Edits to a minibinder against an Asgard lipoate--protein ligase

The starting design was an 89-residue minibinder, modelled against a lipoate--protein ligase from the Asgard group, or possibly one domain of it.

Target: MESIKVNTMKESTYKIPNGKLLKIKLWVEHGKIKRVMILGDFFLHPENTIVELEDHLAGKPLDEEILSSDIDSFLSESKATLIGADGSSIAKAILIASNLSES

Starting binder: MKEYELEVNEKEDGTFTIDIYPNPDFYIRPSKFLELVEILKKEVLNGYPVEIEEYFGGYEDGAYAVVEFNGFKSAKEAQRIAEKVNKIL

A model of the two together, with the target as the first chain:
Amino acid sequence: MESIKVNTMKESTYKIPNGKLLKIKLWVEHGKIKRVMILGDFFLHPENTIVELEDHLAGKPLDEEILSSDIDSFLSESKATLIGADGSSIAKAILIASNLSES
Amino acid sequence: MKEYELEVNEKEDGTFTIDIYPNPDFYIRPSKFLELVEILKKEVLNGYPVEIEEYFGGYEDGAYAVVEFNGFKSAKEAQRIAEKVNKIL
């Protein structure tokens, strides 16, 4: 790499009521998720499910209800165990990141 | 394939970050990653007014982790520092 590429990133930190803390790093392209990182002190097993979920979300629309349902379905189909967060809280954190004024 | 990935990102407030995270294909233990981060703090960031934040995802022992060096005021400075970091990685 001759020069390190600079990408524009949106972010949020969201404390889930009666849950855990989420940190979202979000890259948007053409009004959709280009890439997302979902960080926080929640429990998710199997461990690599988070990477698979992030890969799955690429290309999805920035719509809270669509994302919430899609995340829940993905986790159910993966037979993953998630504690301290859920599809609705993750979707909300993503939308908070996407709605920071400049976007 | 490298054990660690490095990115430079521009935040909405016009500042820049350097993000470093282990490549998940290498199964890097959190303790190994944190030792590297301590080296970077001492060798690259000594004397630079940046904030360092550490995030772990998925579970407590950090199987998915990012260390973020925040507060760079220009892309050129962030890129210059990132090149130094990349030589250590």

The binder's first strand paired with the backbone of target Asn7 and Met9, and its third strand with target Gly40. Its sheet faced target Lys25, Trp27, Arg35 and Leu39, while a loop reached the target helix carrying Glu47 and Glu54. All structures and changes in binding reported here were computed, not measured.

1. The edit Val66→Ile enlarged a residue on the binder's fourth strand that rested against target Leu39. The mutant was predicted to attach about as firmly as the starting design and was not kept. Ile66 also reached target Lys25 and Met37, so the extra methyl group apparently fitted without adding much.

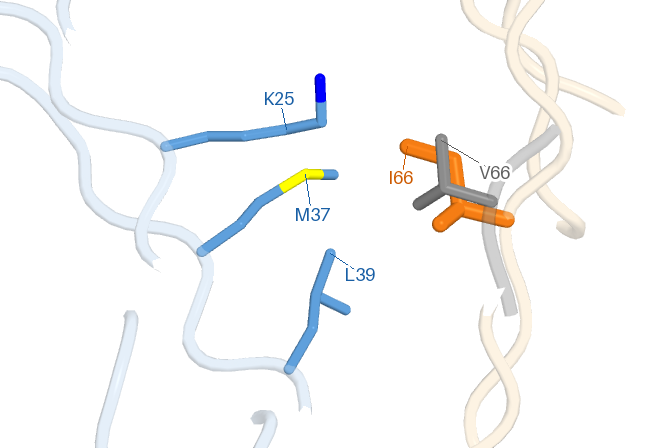
Val66→Ile, with the old side chain gray, the new one orange, and target Lys25, Met37 and Leu39 blue. In every panel, a dashed line is a polar contact in that particular model; the text goes by what most predictions agree on, which may be fewer bonds.

2. Glu12→Asp shortened a binder loop residue that lay against target Lys10 and Leu100 and formed a salt bridge with the lysine. Neither the mutant nor the best design so far was the better predicted binder, and the edit was dropped. Asp12 retained only the salt bridge, suggesting that the packing mattered little.

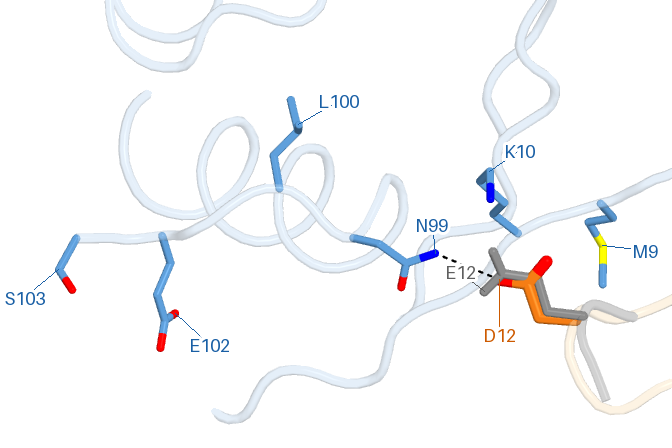
Glu12→Asp beside target Lys10 and Leu100.

3. This mutant combined Asn9→Ser, Glu68→Gln and Gln79→Ala. Binder Asn9 had hydrogen-bonded to target Trp27, Glu68 had paired with target Lys25, and Gln79 had contacted target Ile4 and Val6. For predicted binding, the combination was highly detrimental and was discarded. The mutant could not be placed reliably, so the loss could not be traced to any one edit.

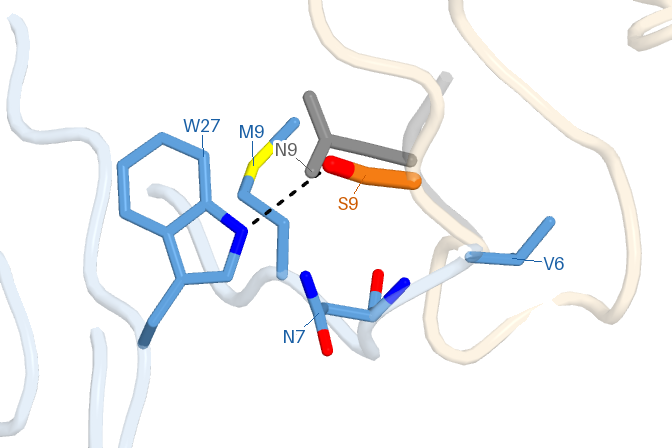
Asn9→Ser beside target Met9 and Trp27.

4. Val8→Tyr replaced a first-strand residue that nestled against target Ile4 and Val6 and shared a backbone hydrogen bond with target Asn7. The edit seemed unfavorable to modelled binding and was rejected. Tyr8 made no lasting contact, and binder Leu6, Glu10 and Phe16 lost contacts with the same target segment. The ring was probably too bulky for this strand pairing.

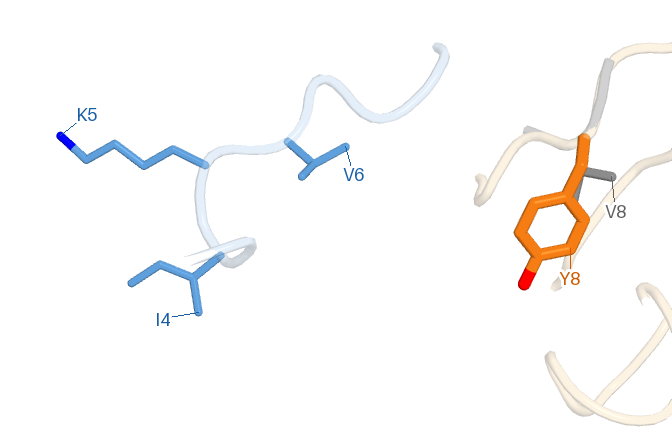
Val8→Tyr beside target Ile4, Lys5 and Val6.

5. Asn9→Asp, Phe16→Trp and Glu53→Asp came together. Binder Asn9 had touched target Met9 and Trp27, Phe16 had covered target Val6, and Glu53 had grazed target Lys23. The mutant was predicted to attach far less firmly and was set aside. Asp9 kept target Trp27 but lost Met9, and Asp53 had no stable partner. Trp16 still met target Val6 while binder Val8 and Gln79 lost it, possibly through crowding.

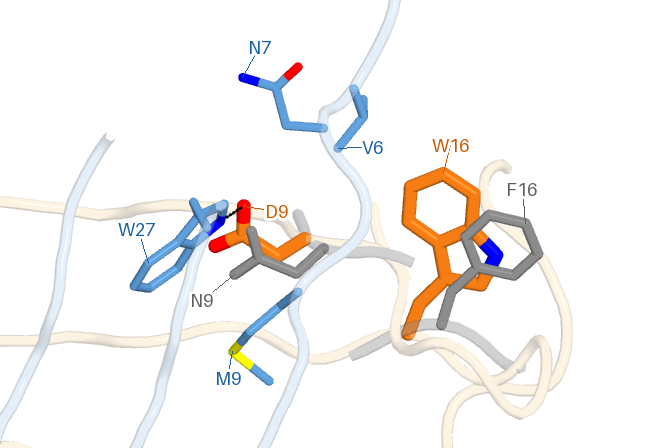
Asn9→Asp and Phe16→Trp near target Val6, Met9 and Trp27.

6. Gly58→Asp added a side chain where the binder's loop backbone hydrogen-bonded to target Leu44. Neither this mutant nor the best design so far was clearly the better computed binder, so glycine stayed. Asp58 only brushed target Phe42, Phe43 and Leu44, suggesting that the hydrogen bond was dispensable.

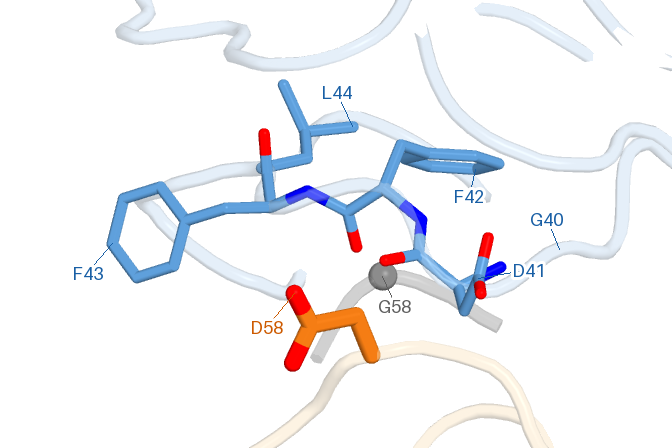
Gly58→Asp beside target Phe42, Phe43 and Leu44.

7. Glu12→Ser removed the binder charge that paired with target Lys10. For predicted binding, the edit was neutral and was not retained. Ser12 skimmed target Met9 and Ser101, and the binder shifted: its Glu51 gained a salt bridge to target Lys23, while its Asp19 lost one to target Lys25. Gains and losses may have cancelled.

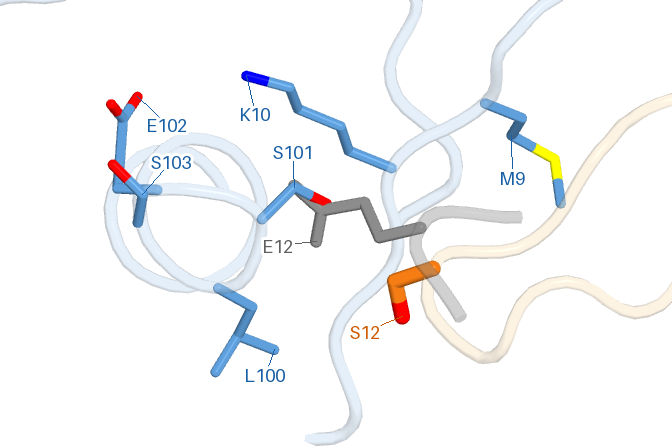
Glu12→Ser near target Met9, Lys10 and Ser101.

8. This mutant carried Tyr55→Lys, Gly58→Glu and Glu68→Gln. Binder Tyr55 had leaned on target Lys23 and Leu39, Gly58 had bonded to target Leu44, and Glu68 had paired with target Lys25. The set appeared strongly unfavorable to computed binding and was dropped. No dependable binding arrangement emerged. Adding a positive charge and removing a negative one near the target lysines may have contributed.

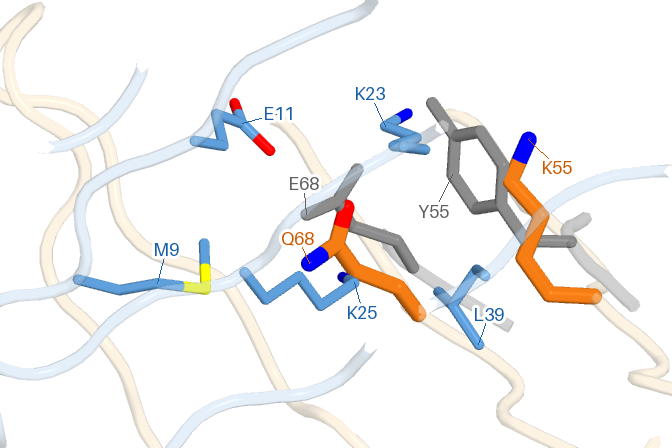
Tyr55→Lys and Glu68→Gln near target Lys23, Lys25 and Leu39.

9. Glu83→Lys reversed a charge on the binder's second helix, at a position just reaching target Ile4. The mutant was expected to attach about equally firmly and was not adopted. Lys83 only grazed target Met1, Glu2 and Ile4, and was probably too peripheral to matter.

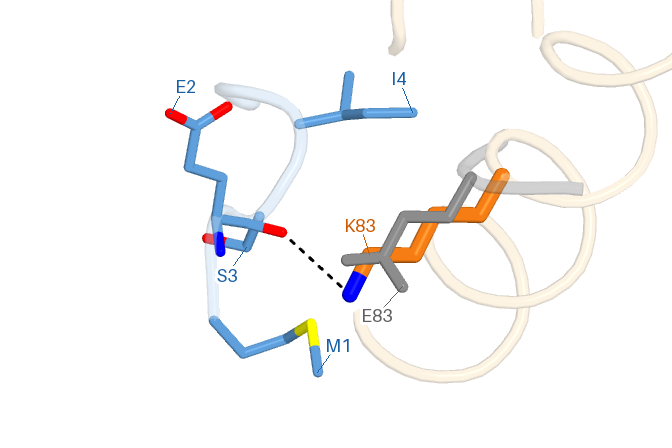
Glu83→Lys beside target Met1, Glu2 and Ile4.

10. Glu68→Leu replaced a fourth-strand carboxylate that formed a salt bridge with target Lys25 but also sat near the like charge of target Glu11. Of the two designs, the best design so far was by far the better predicted binder and was retained. The mutant had no trustworthy placement. This single edit suggested that pairing with the lysine, which leucine cannot do, outweighed any repulsion from the glutamate.

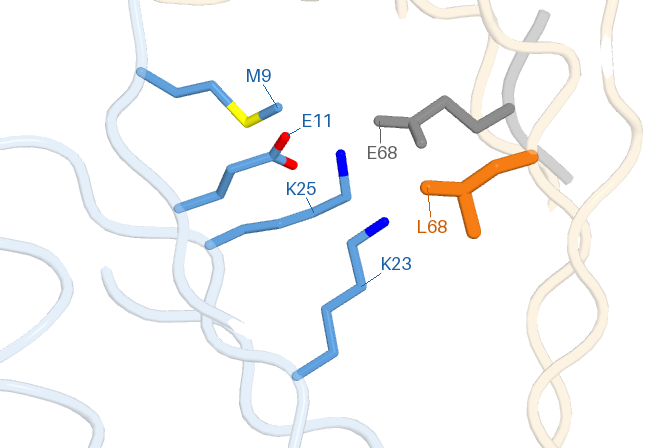
Glu68→Leu beside target Glu11 and Lys25.

11. Val8→Gln, Glu10→Tyr and Gln79→Ile were combined. Binder Val8 and Gln79 had contacted target Ile4 and Val6, and Glu10 had made backbone hydrogen bonds to target Asn7 and Met9. For modelled binding, the set was detrimental and was rejected. Gln8 and Ile79 held no persistent contacts, and Tyr10 touched only lightly, so weakened strand pairing was a plausible cause.

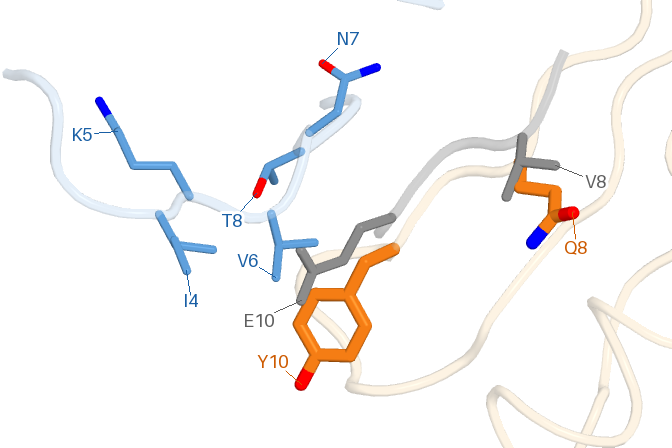
Glu10→Tyr and Val8→Gln along target Ile4 through Thr8.

12. This mutant joined Gly57→Glu, Tyr59→Phe and Ala75→Leu. Binder Gly57 had brushed target Leu39 and Gly40, Tyr59 had rested on target Glu47, and Ala75 had grazed target Val6. The edits seemed unfavorable to predicted binding and were not kept. Glu57 made only glancing contact and Phe59 kept its partner. Leu75 pressed on target Val6, perhaps displacing binder Val8, which lost its packing there.

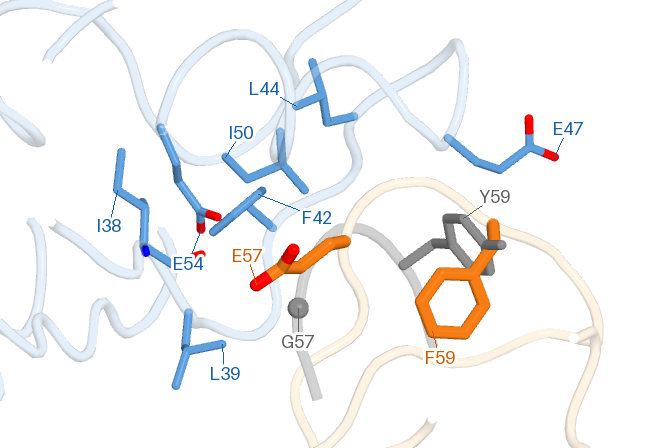
Gly57→Glu and Tyr59→Phe near target Leu39, Phe42, Leu44 and Glu47.

13. Tyr59→Leu, Tyr64→Lys and Glu83→Lys came together. Binder Tyr64 had spread over target Met37, Leu39, Ile50 and Val51 and hydrogen-bonded to target Glu54. Binder Tyr59 had met target Glu47, and Glu83 had skimmed target Ile4. The mutant was predicted to attach with similar firmness and was left aside. Lys64 formed a salt bridge with target Glu54, possibly offsetting lost aromatic packing, while Leu59 and Lys83 touched only faintly.

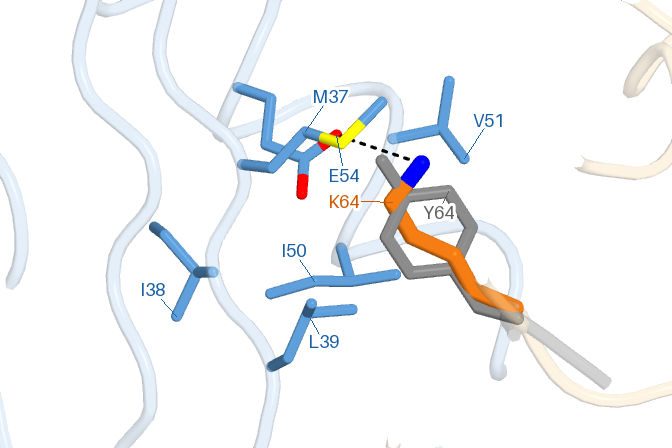
Tyr64→Lys near target Met37, Leu39 and Glu54.

14. This mutant carried Val8→Glu, Asn9→Lys and Gly58→Arg. Binder Val8 had sat against target Ile4 and Val6, Asn9 against target Met9 and Trp27, and Gly58 against the backbone of target Leu44. The best design so far was much the better computed binder and stayed. The mutant's position was uncertain, though charges on the first strand probably suited those nonpolar neighbors poorly.

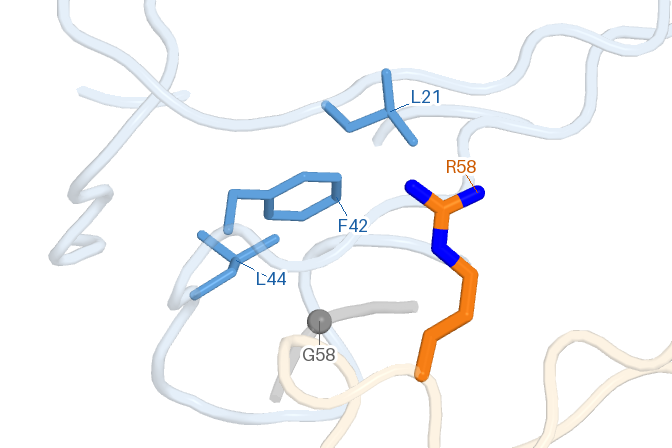
Gly58→Arg, laid onto the earlier design's pose, near target Leu21, Phe42 and Leu44.

15. Glu53→Leu, Val66→Ile and Glu68→Gln altered binder sheet residues that had, respectively, grazed target Lys23, rested on target Leu39 and paired with target Lys25. For predicted binding, the combination was severely detrimental and was discarded. No reliable complex emerged. Ile66 had been harmless alone, so losing Glu68 was again the likeliest cause, although Leu53 was not tested separately.

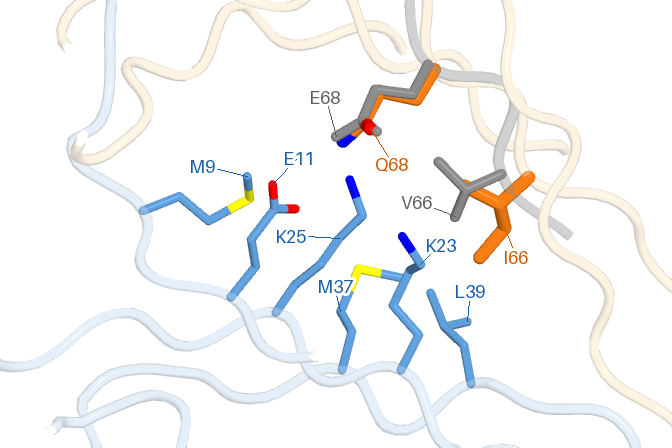
Glu68→Gln and Val66→Ile near target Lys25, Met37 and Leu39.

16. Glu7→Asp, Glu53→Asp and Tyr64→Lys were combined. Binder Glu7 had paired with target Arg35, Glu53 had brushed target Lys23, and Tyr64 had spanned the target's strand and helix around Leu39 and Glu54. The set appeared favorable to modelled binding, and this mutant became the best design so far. Asp7 kept its salt bridge, Asp53 had no settled contact, and Lys64 touched target Leu39 and paired with target Glu54. That pairing had also appeared in mutant 13 without a net gain, so the contacts did not clearly explain the improvement.

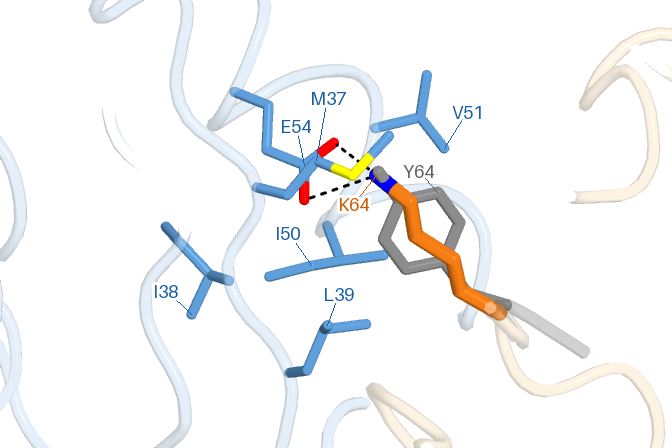
Tyr64→Lys beside target Leu39, Val51 and Glu54.

17. Lys64→Trp, Gln79→Ile and Ala82→Ile were made in that new design. Binder Lys64 had paired with target Glu54, Gln79 had hydrogen-bonded to the backbone of target Ile4, and Ala82 had just reached the same residue. The mutant was predicted to attach far less firmly and was rejected. Ile79 lay against target Ile4, but Trp64 and Ile82 found no steady partners, and binder Phe56 lost its backbone bond to target Gly40. The lost polar interactions may together have been responsible.

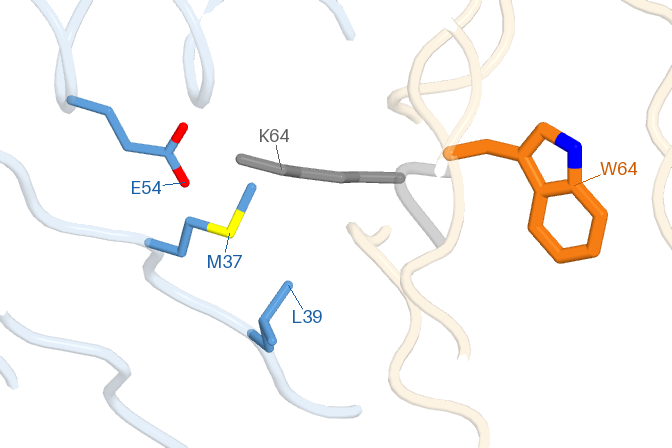
Lys64→Trp near target Met37, Leu39 and Glu54.

18. Asp7→Ile removed the first-strand carboxylate that paired with target Arg35. Of the mutant and the best design so far, the mutant was the better predicted binder, and the edit was kept. Ile7 settled against target Asn7 and Trp27. Binder Val8 gained a hydrogen bond to target Asn7 and Tyr21 gained packing on target Arg35, though Glu12 lost packing on target Lys10. A β-branched, nonpolar residue probably suited both the strand and the neighboring tryptophan.

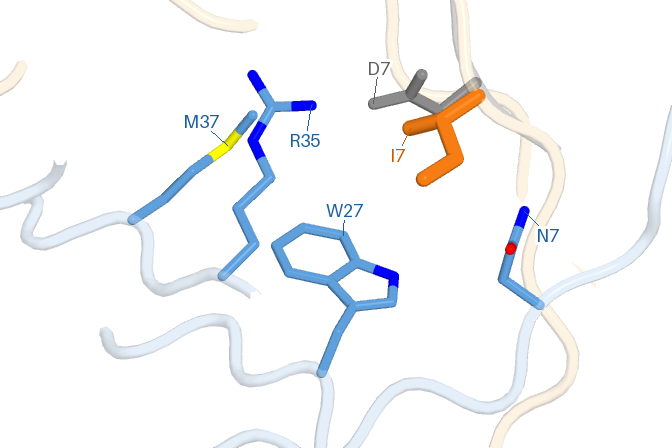
Asp7→Ile beside target Asn7, Trp27 and Arg35.

Mutant 18 was the best design overall. It carried Glu7→Ile, Glu53→Asp and Tyr64→Lys relative to the start and was predicted to bind far better, with a confidently modelled interface.

Final binder: MKEYELIVNEKEDGTFTIDIYPNPDFYIRPSKFLELVEILKKEVLNGYPVEIDEYFGGYEDGAKAVVEFNGFKSAKEAQRIAEKVNKIL

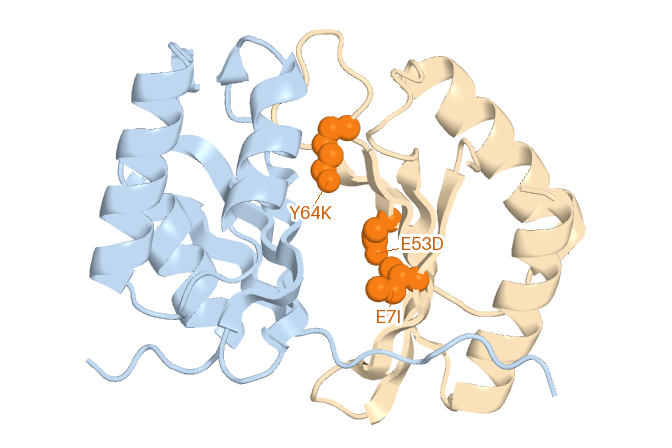
The final complex, with the target pale blue, the binder pale orange and the side chains that differ from the start as orange spheres.

The predictions favored a binder whose first strand paired closely with the target's N-terminal segment. That meant isoleucine at binder position 7 against target Trp27, a compact valine at 8 against target Ile4 and Val6, and backbone hydrogen bonds from positions 8 and 10. Binder Asn9, Phe16 and Gln79 supported this region, and Tyr55 covered target Lys23 and Leu39, although none was edited alone. The predictions also favored glutamate at binder position 68, facing target Lys25. Lysine at 64 complemented target Glu54, but its own benefit was never isolated.

Binder positions 12, 58, 66 and 83 tolerated the single edits tried without gain. The changes to avoid, by these predictions, were removing the charge at 68, placing a bulky ring at 8 and, less certainly, putting charges at 8 and 9 or crowding target Val6 with larger side chains.